The target is the phosphocarrier protein HPr: MSTRTTTIAAASGLHARPAAMFVQAASKSGLAVTIGRPGETPVDARSILSVMGLGAKFGETVELSAEGDNADEVLDTLVANLQTDPEA

The starting antibody Fv, with heavy (HC) and light (LC) chains each numbered sequentially: VH: EVQLVQSGAEVKKPGASVKVSCKASGYTFTDYGMHWVRQAPGQGLEWIGGILPIFDKTYYRRKFQGRVTMTADTSTSTVYMELSSLRSEDTAVYYCARILSVEGVSYLTPGYWGQGTLVTVSS VL: DVQVTQSPSSLSASVGDRVTITCRSSQSVDDLNVVSDLSWYLHKPGKAPQLLIYDVSKRASGVPDRFSGSGSGTDFTLTISSLQPEDFATYYCLQDYDFILTFGQGTKVEIK

Predicted structure:
């Protein structure tokens, strides 16, 4: 299992378009990716309903986890996604 | 069981407005988006727009912006599409379509369809 | 605006034939900076459209396994491995791209 932590760069937080883009990237990775606040029960990053429900805000720290042969590459891509504000 | 039941056929004159309803049942109404798609006689399918409650957003195809409004009434689990300044080329069958899923990449994909509503615009 | 073009516009085939319909888009579904997916629909006169394929290649519930989807980027294919009498219909591909949905112009499949 690989993990990464990062902060949410989207000024609106992980909401609407930023959430949709993140969920799509996670879903297209082919891996079971989870996202959550450090130390809390994570949610499925491939579920738009769950990711919107997480309610992560601008500047908040989140933890990503995945398993698989390319998990590190997938997580690096998703971290880069979260470090970009698609609405800027 | 997901069911989408649309309002009945309408006949309108050019310049008027029409409001088509789509009553949903069998799922948690506020979790799933709804699209509107039409087919004019002899033409293909054309997406008009969609209302996505989980995002609190509504999206329209550019050619309809300014003439279309989509709204939802949570208390009746009903979505409405209102099209104004009607022209004869707006004669079509109008379908509502709920998104397939809130998971994966297909959370915008129309998955379940209403029976269609014929709107005829004639002078 | 996204442009989605199907080929052919129409075709005639016999029961048992393999049928291939292609869909080409001006915008890639693989663009990591945009939300996008590609799906396929069957539409018969007097009936609502029916989802066949979503996420490029996944069959919707209840869709026979003779229907398959493939492709990536901007080029996609719907294949019917053994055409049946009930497959007479018009077929559409649909791309969602950045929250806007665009149908191809349709392919009418006629059974001889």
């Amino acid at each position: 299992m690989s993990t990464r932590t990062t902060t949410i760069a989207a000024a609106s937080g992980l909401h609407a378009r930023p959430a949709a883009m993140f969920v799509q990237a996670a879903s297209k990775s082919g891996l079971a990716v989870t996202i959550g606040r450090p130390g809390e029960t994570p949610v499925d990053a491939r579920s738009i309903l769950s990711v919107m429900g997480l309610g992560a805000k601008f500047g908040e720290t989140v933890e990503l986890s995945a398993e698989g042969d390319n998990a590190d590459e997938v997580l690096d891509t998703l971290v880069a996604n979260l470090q970009t504000d698609p609405e800027a | 069981e997901v069911q989408l039941v649309q309002s009945g056929a309408e006949v309108k004159k050019p310049g008027a407005s029409v409001k088509v309803s789509c009553k949903a049942s069998g799922y948690t109404f506020t979790d799933y988006g709804m699209h509107w798609v039409r087919q004019a006689p002899g033409q293909g399918l054309e997406w008009i727009g969609g209302i996505l409650p989980i995002f609190d957003k509504t999206y329209y195809r550019r050619k309809f912006q300014g003439r279309v409004t989509m709204t939802a009434d949570t208390s009746t689990s009903t979505v409405y599409m209102e099209l104004s300044s009607l022209r004869s080329e707006d004669t079509a069958v109008y379908y509502c379509a709920r998104i397939l899923s809130v998971e994966g990449v297909s959370y915008l994909t129309p998955g379940y369809w209403g029976q269609g509503t014929l709107v005829t615009v004639s002078s | 605006d996204v442009q989605v073009t199907q080929s052919p516009s129409s075709l005639s085939a016999s029961v048992g034939d393999r049928v291939t319909i292609t869909c080409r888009s001006s915008q890639s579904v693989d663009d990591l900076n945009v939300v996008s997916d590609l799906s396929w629909y069957l539409h018969k006169p007097g009936k609502a459209p029916q989802l066949l394929i979503y996420d490029v290649s996944k069959r919707a519930s209840g869709v026979p396994d003779r229907f398959s989807g493939s492709g990536s980027g901007t080029d996609f294919t719907l294949t019917i491995s053994s055409l049946q009498p009930e497959d007479f219909a018009t077929y559409y591909c649909l791309q969602d791209y950045d929250f806007i949905l665009t149908f191809g112009q349709g392919t009418k499949v006629e059974i001889k």

All structures and outcomes here are computational predictions, with nothing measured in a lab.

## LC S36->G

In CDR-L1, the LC S36 backbone hydrogen-bonds to HPr Q24 and K28. Glycine leaves predicted binding essentially unchanged, so the starting design remains the incumbent. It makes no persistent contact, which suggests those bonds contribute little here.

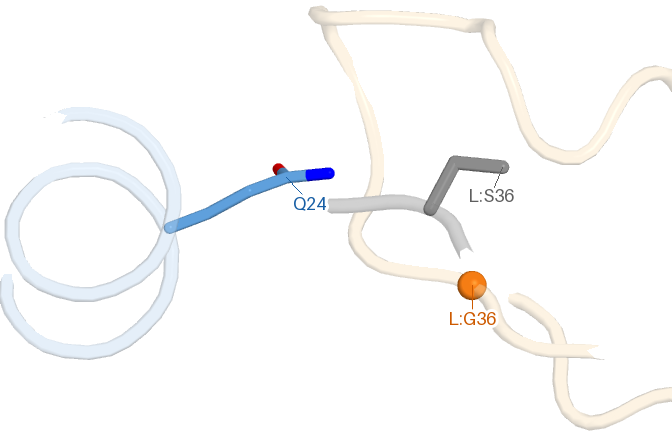
LC S36->G beside HPr Q24, with the old side chain gray, the new one orange and target residues blue. The close-ups each come from a single predicted structure, whose polar contacts are dashed; the text counts only contacts that most of the models share.

## HC F55->Y

HC F55 in CDR-H2 lies against HPr A16, A20, I48 and M52. Adding a hydroxyl is predicted to destabilize the complex. The mutant's pose is too uncertain to interpret, though a polar group plausibly suits this hydrophobic patch poorly.

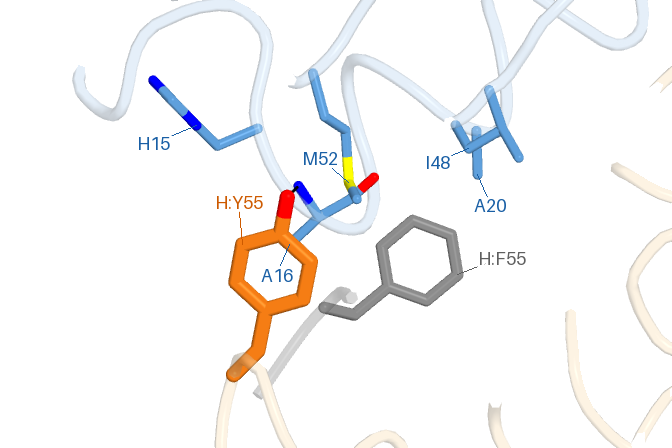
HC F55->Y with HPr H15, A16, A20, I48 and M52.

## HC V102->T

HC V102 in CDR-H3 touches HPr L49 and forms a backbone-to-backbone hydrogen bond with I48. The threonine mutant is expected to be a stronger binder and becomes the incumbent. It keeps these interactions and also rests against HPr I48. Its valine-like shape probably preserves the fit, while the hydroxyl may suit a partly exposed position.

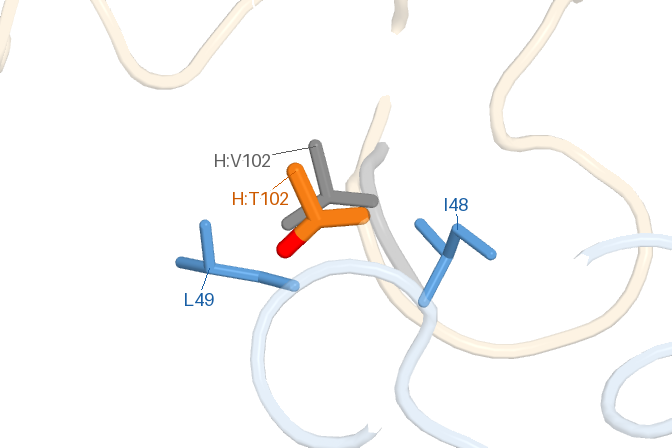
HC V102->T next to HPr I48 and L49.

## LC D37->S

LC D37 in CDR-L1 has no lasting contact with HPr. Serine is predicted to stabilize the complex and is carried forward. It does not engage the target either, and some interactions disappear: HC V105 with HPr K28, LC F99 with HPr R17, and the hydrogen bond from HC Y107 to the HPr A20 backbone. The contacts do not explain the gain.

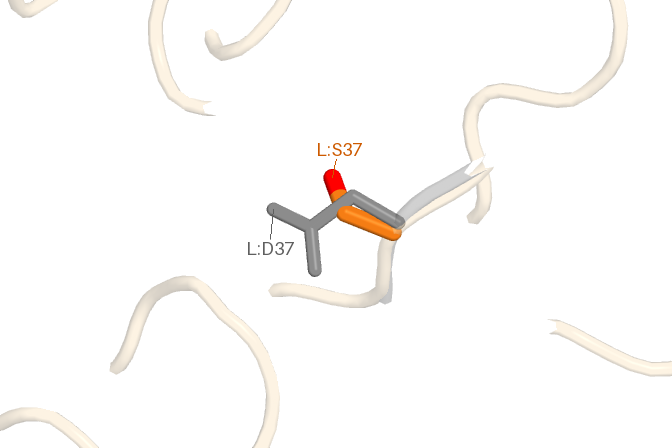
LC D37->S, with no HPr residue close enough to show.

## HC Y107->F + LC V35->P

HC Y107 in CDR-H3 now touches HPr I48, while LC V35 in CDR-L1 meets HPr A20, M21 and Q24. The prediction is a stronger binder, and both mutations join the incumbent.

HC F107 covers HPr A20, V23, Q24 and I48, and LC P35 sits against HPr R17, A20 and M21. HPr Q24 trades a backbone hydrogen bond from LC V34 for one from HC V105, while HPr K28 and R17 regain HC V105 and LC F99, respectively. Losing the hydroxyl may let the ring settle closer, and proline may stiffen its loop, but neither effect is isolated.

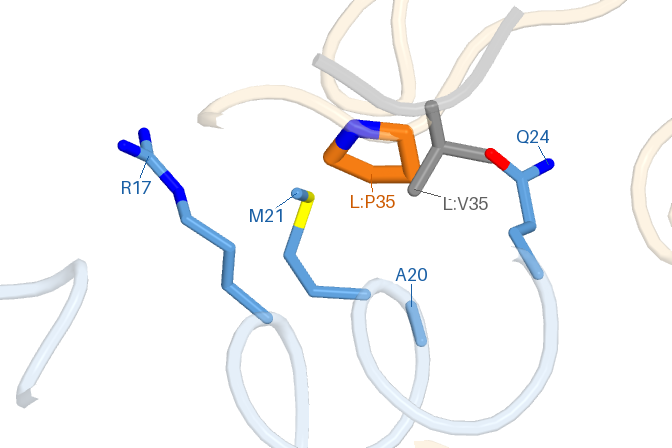
LC V35->P with HPr R17, A20, M21 and Q24.

## HC L52->F

HC L52 in CDR-H2 does not consistently reach the target. Predicted stability is about the same with phenylalanine, and the incumbent stays. The ring finds no partner either, which may explain the indifference. Nearby, HC K57 picks up HPr A16 while HC I54 loses HPr M52.

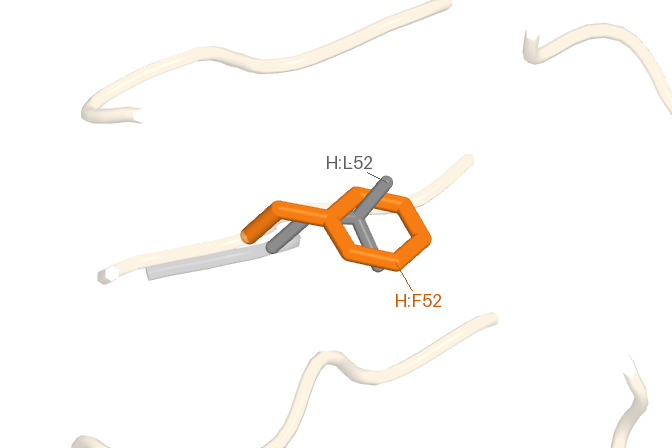
HC L52->F, with no HPr residue within drawing range.

## HC I54->D

HC I54 in CDR-H2 leans on HPr I48 and M52. With aspartate, a much weaker binder is expected. The new residue disengages, and neighboring HC F55 loses HPr A16, I48 and M52. Contacts gained by HC K57 and LC V34 do not compensate. The likely problem is the cost of stripping water from a carboxylate against a nonpolar surface.

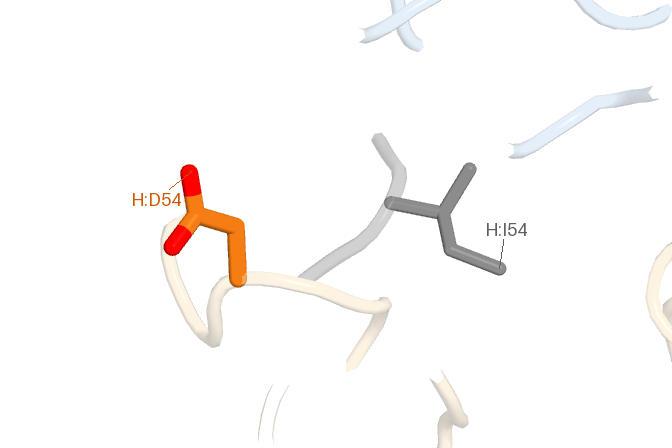
HC I54->D, with the old binder overlaid on the new pose and no HPr residue near enough to draw.

## HC F55->T + LC D31->Y

HC F55 contacts HPr A16, I48 and M52, whereas LC D31 in CDR-L1 only grazes HPr M21. This pair is predicted to destabilize the complex severely. HC T55 holds no contact, LC Y31 merely brushes HPr Q24, and that glutamine loses its hydrogen bond with HC V105 and its packing with HC F107. Removing the HC F55 ring is the likelier cause, although the LC mutation may contribute.

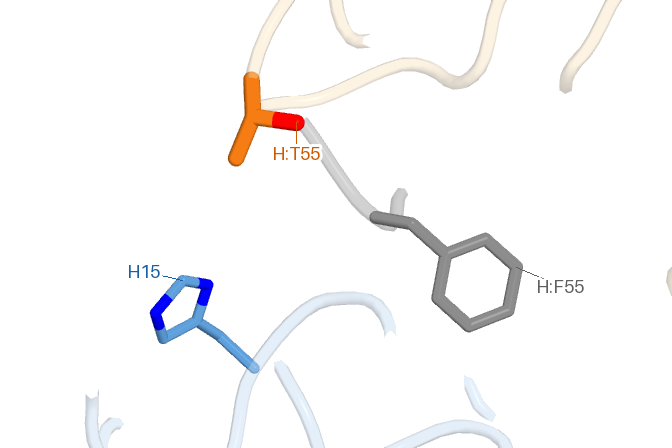
HC F55->T near HPr H15, with the old binder overlaid on the new pose.

## HC I54->V + HC T58->I

Within CDR-H2, HC I54 touches HPr I48 and M52, and HC T58 has no regular partner on the target. Together the mutations are predicted to stabilize the complex, giving a new incumbent. HC V54 reaches HPr L49 as well as I48 and M52, HC I58 stays off the interface, and LC N33 gains HPr P86. Valine may fit more neatly, or HC I58 may support the loop indirectly.

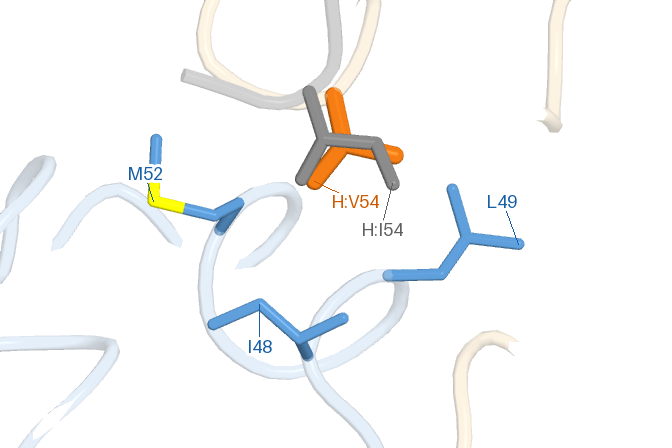
HC I54->V against HPr I48, L49 and M52.

## HC V54->L

HC V54 spans HPr I48, L49 and M52. Leucine is expected to make a weaker binder, so valine stays. Of those partners only L49 remains. HC E103 gains a hydrogen bond to HPr S47, but LC N33 and F99 lose HPr P86 and A16, respectively. Hydrophobicity alone seems insufficient, and a beta-branched shape may fit better.

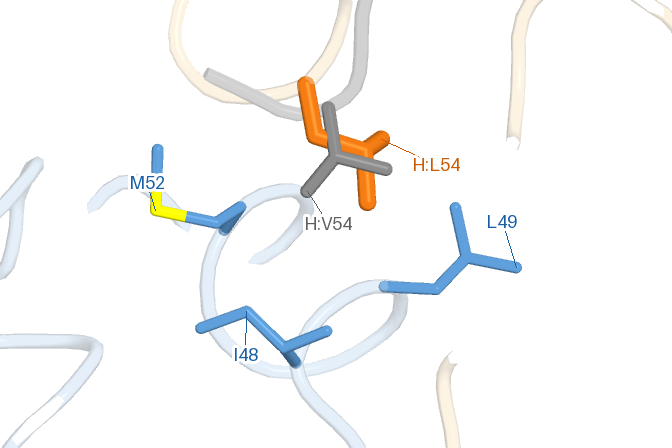
HC V54->L beside HPr I48, L49 and M52.

## HC F55->Y in the current background

Tyrosine is tried again, with HC F55 now resting on HPr A16, I48 and M52. The complex is again predicted to be destabilized. This time the ring visibly keeps the same partners, while LC N33 loses HPr P86. An unsatisfied hydroxyl in nonpolar surroundings could account for the penalty.

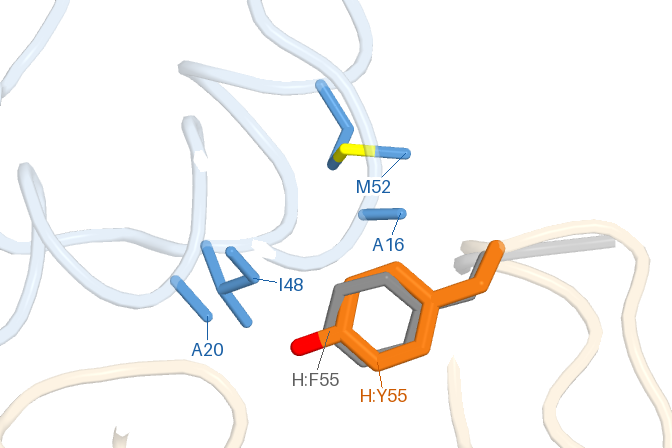
HC F55->Y among HPr A16, A20, I48 and M52.

## HC V54->I + LC P35->V

These mutations restore starting residues where HC V54 touches HPr I48, L49 and M52, and LC P35 touches HPr R17, A20 and M21. Expected binding hardly changes, and the incumbent is retained. HC I54 contacts only HPr I48, while LC V35 meets HPr A20, M21 and Q24. The HPr Q24 hydrogen bond switches back from HC V105 to LC V34. Both sites seem to tolerate these nonpolar alternatives, although opposing effects could cancel.

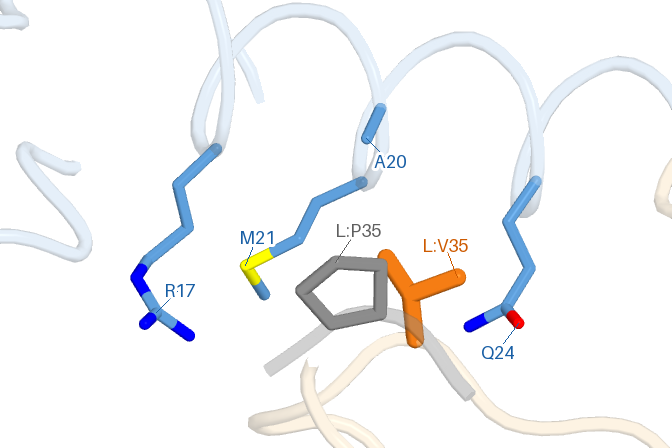
LC P35->V with HPr R17, A20, M21 and Q24.

## HC F55->I

An aliphatic side chain replaces the ring lying on HPr A16, I48 and M52. A large destabilization is predicted. Isoleucine touches the same residues, so the contacts alone offer no explanation. A broad, flat ring probably covers the patch more completely.

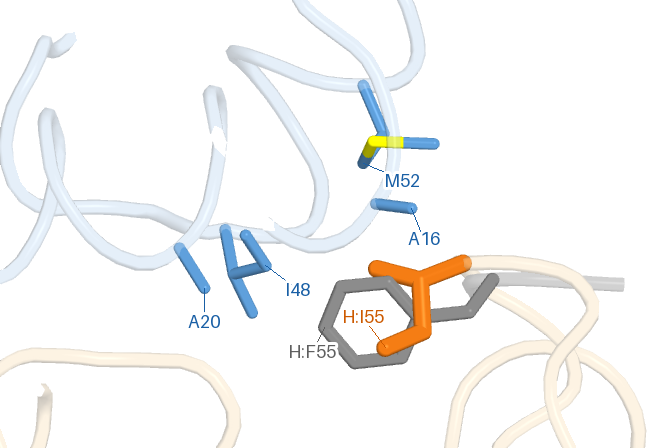
HC F55->I facing HPr A16, A20, I48 and M52.

## HC V54->E + LC F99->I

HC V54 sits on HPr I48, L49 and M52, and LC F99 in CDR-L3 lies over HPr A16, R17 and A20. This mutant is expected to be a far weaker binder. HC E54 only skims HPr I48 and M52, and LC I99 loses its hold on the target. Charge at the hydrophobic patch and loss of the ring could both hurt, in unknown proportions.

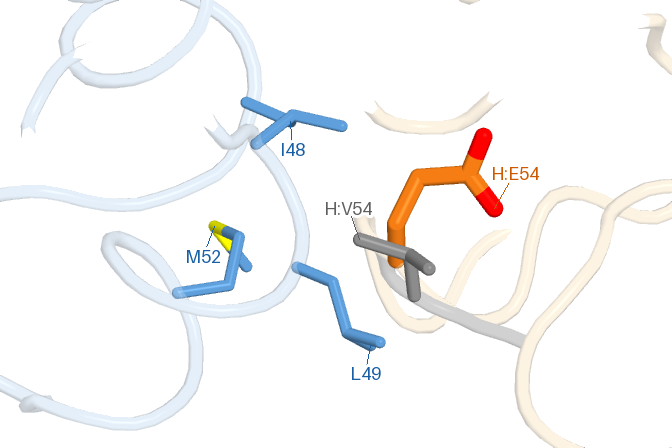
HC V54->E near HPr I48, L49 and M52.

## LC N33->L + LC F99->V

LC N33 in CDR-L1 contacts HPr P86, and LC F99 covers HPr A16, R17 and A20. Replacing both is predicted to destabilize the complex greatly. LC L33 makes only glancing contact with HPr R17 and M21, and LC V99 has no stable partner. Valine is probably too short to stand in for the ring, though the lost HPr P86 contact may also matter.

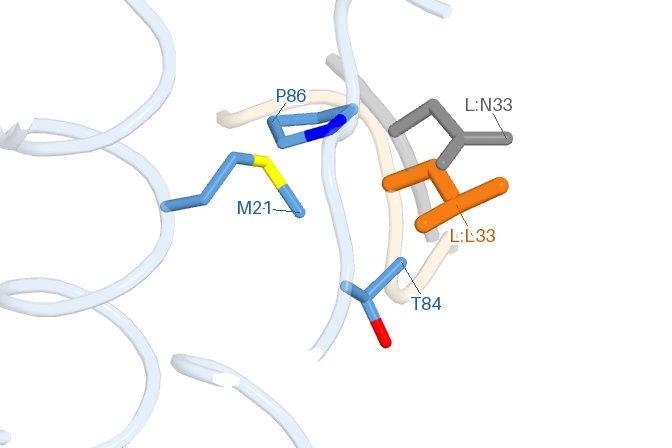
LC N33->L with HPr M21, T84 and P86.

## LC S36->L + LC F99->I

The LC S36 backbone hydrogen-bonds to HPr Q24, while LC F99 rests on HPr A16, R17 and A20. A much weaker binder is predicted, leaving the incumbent in place. LC L36 keeps the backbone bond, and LC I99 retains HPr R17 and A20 but not A16. CDR-L1 contacts also shift, gaining HPr K28 and T77 and losing P86. Loss of the ring is again a suspect, but it is never tested alone.

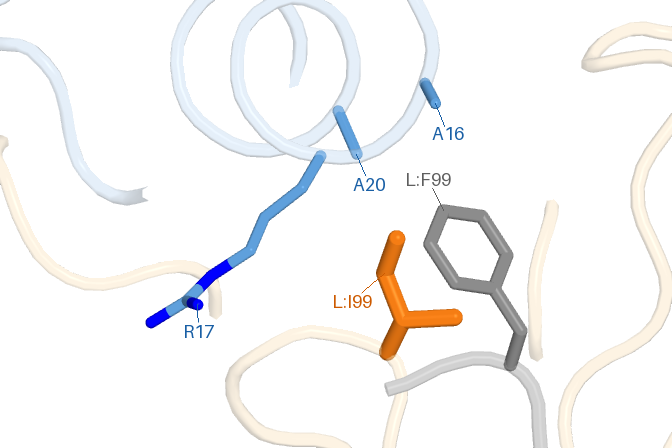
LC F99->I beside HPr A16, R17 and A20.

## The resulting design

The best design is the incumbent carrying HC I54->V + HC T58->I + HC V102->T + HC Y107->F + LC V35->P + LC D37->S. It is expected to be a far stronger binder than the start, and its interface is modelled with confidence.

Its sequence: VH: EVQLVQSGAEVKKPGASVKVSCKASGYTFTDYGMHWVRQAPGQGLEWIGGILPVFDKIYYRRKFQGRVTMTADTSTSTVYMELSSLRSEDTAVYYCARILSTEGVSFLTPGYWGQGTLVTVSS VL: DVQVTQSPSSLSASVGDRVTITCRSSQSVDDLNVPSSLSWYLHKPGKAPQLLIYDVSKRASGVPDRFSGSGSGTDFTLTISSLQPEDFATYYCLQDYDFILTFGQGTKVEIK

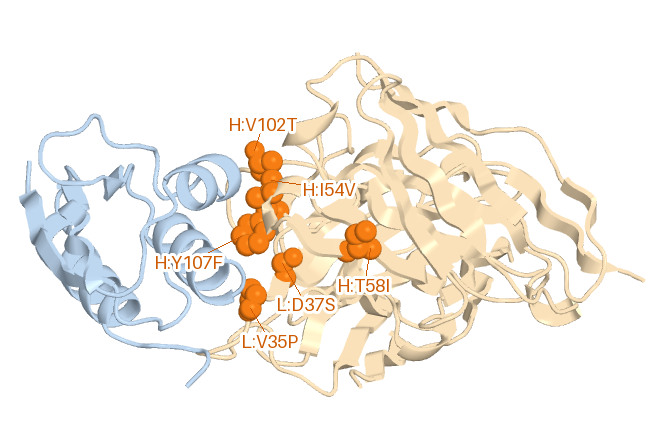
The whole final complex, with HPr pale blue, the binder pale orange and side chains that differ from the start as orange spheres.

## What HPr wants from a binder

The predictions favor closely fitted nonpolar side chains over HPr I48, L49 and M52. HC 55 prefers phenylalanine to tyrosine and, by a wide margin, to isoleucine. HC 54 suits valine or isoleucine, while leucine fares worse and mutants with an acidic residue there fare far worse.

Along HPr A16 to Q24, the favored design places phenylalanines at HC 107 and LC 99, with a compact nonpolar residue at LC 35, though this evidence comes from paired mutations. Threonine is preferred over valine at HC 102, and serine over aspartate at LC 37, despite that position's lack of direct contact.

The modelled polar anchors are a salt bridge between LC D98 and HPr R17, plus backbone hydrogen bonds from HC T102 to HPr I48, HC G104 to HPr R46, and both HC V105 and LC S36 to HPr Q24. Their individual worth is mostly untested. Above all, the predictions favor keeping the rings at HC 55 and LC 99 and avoiding negative charge against the hydrophobic patch.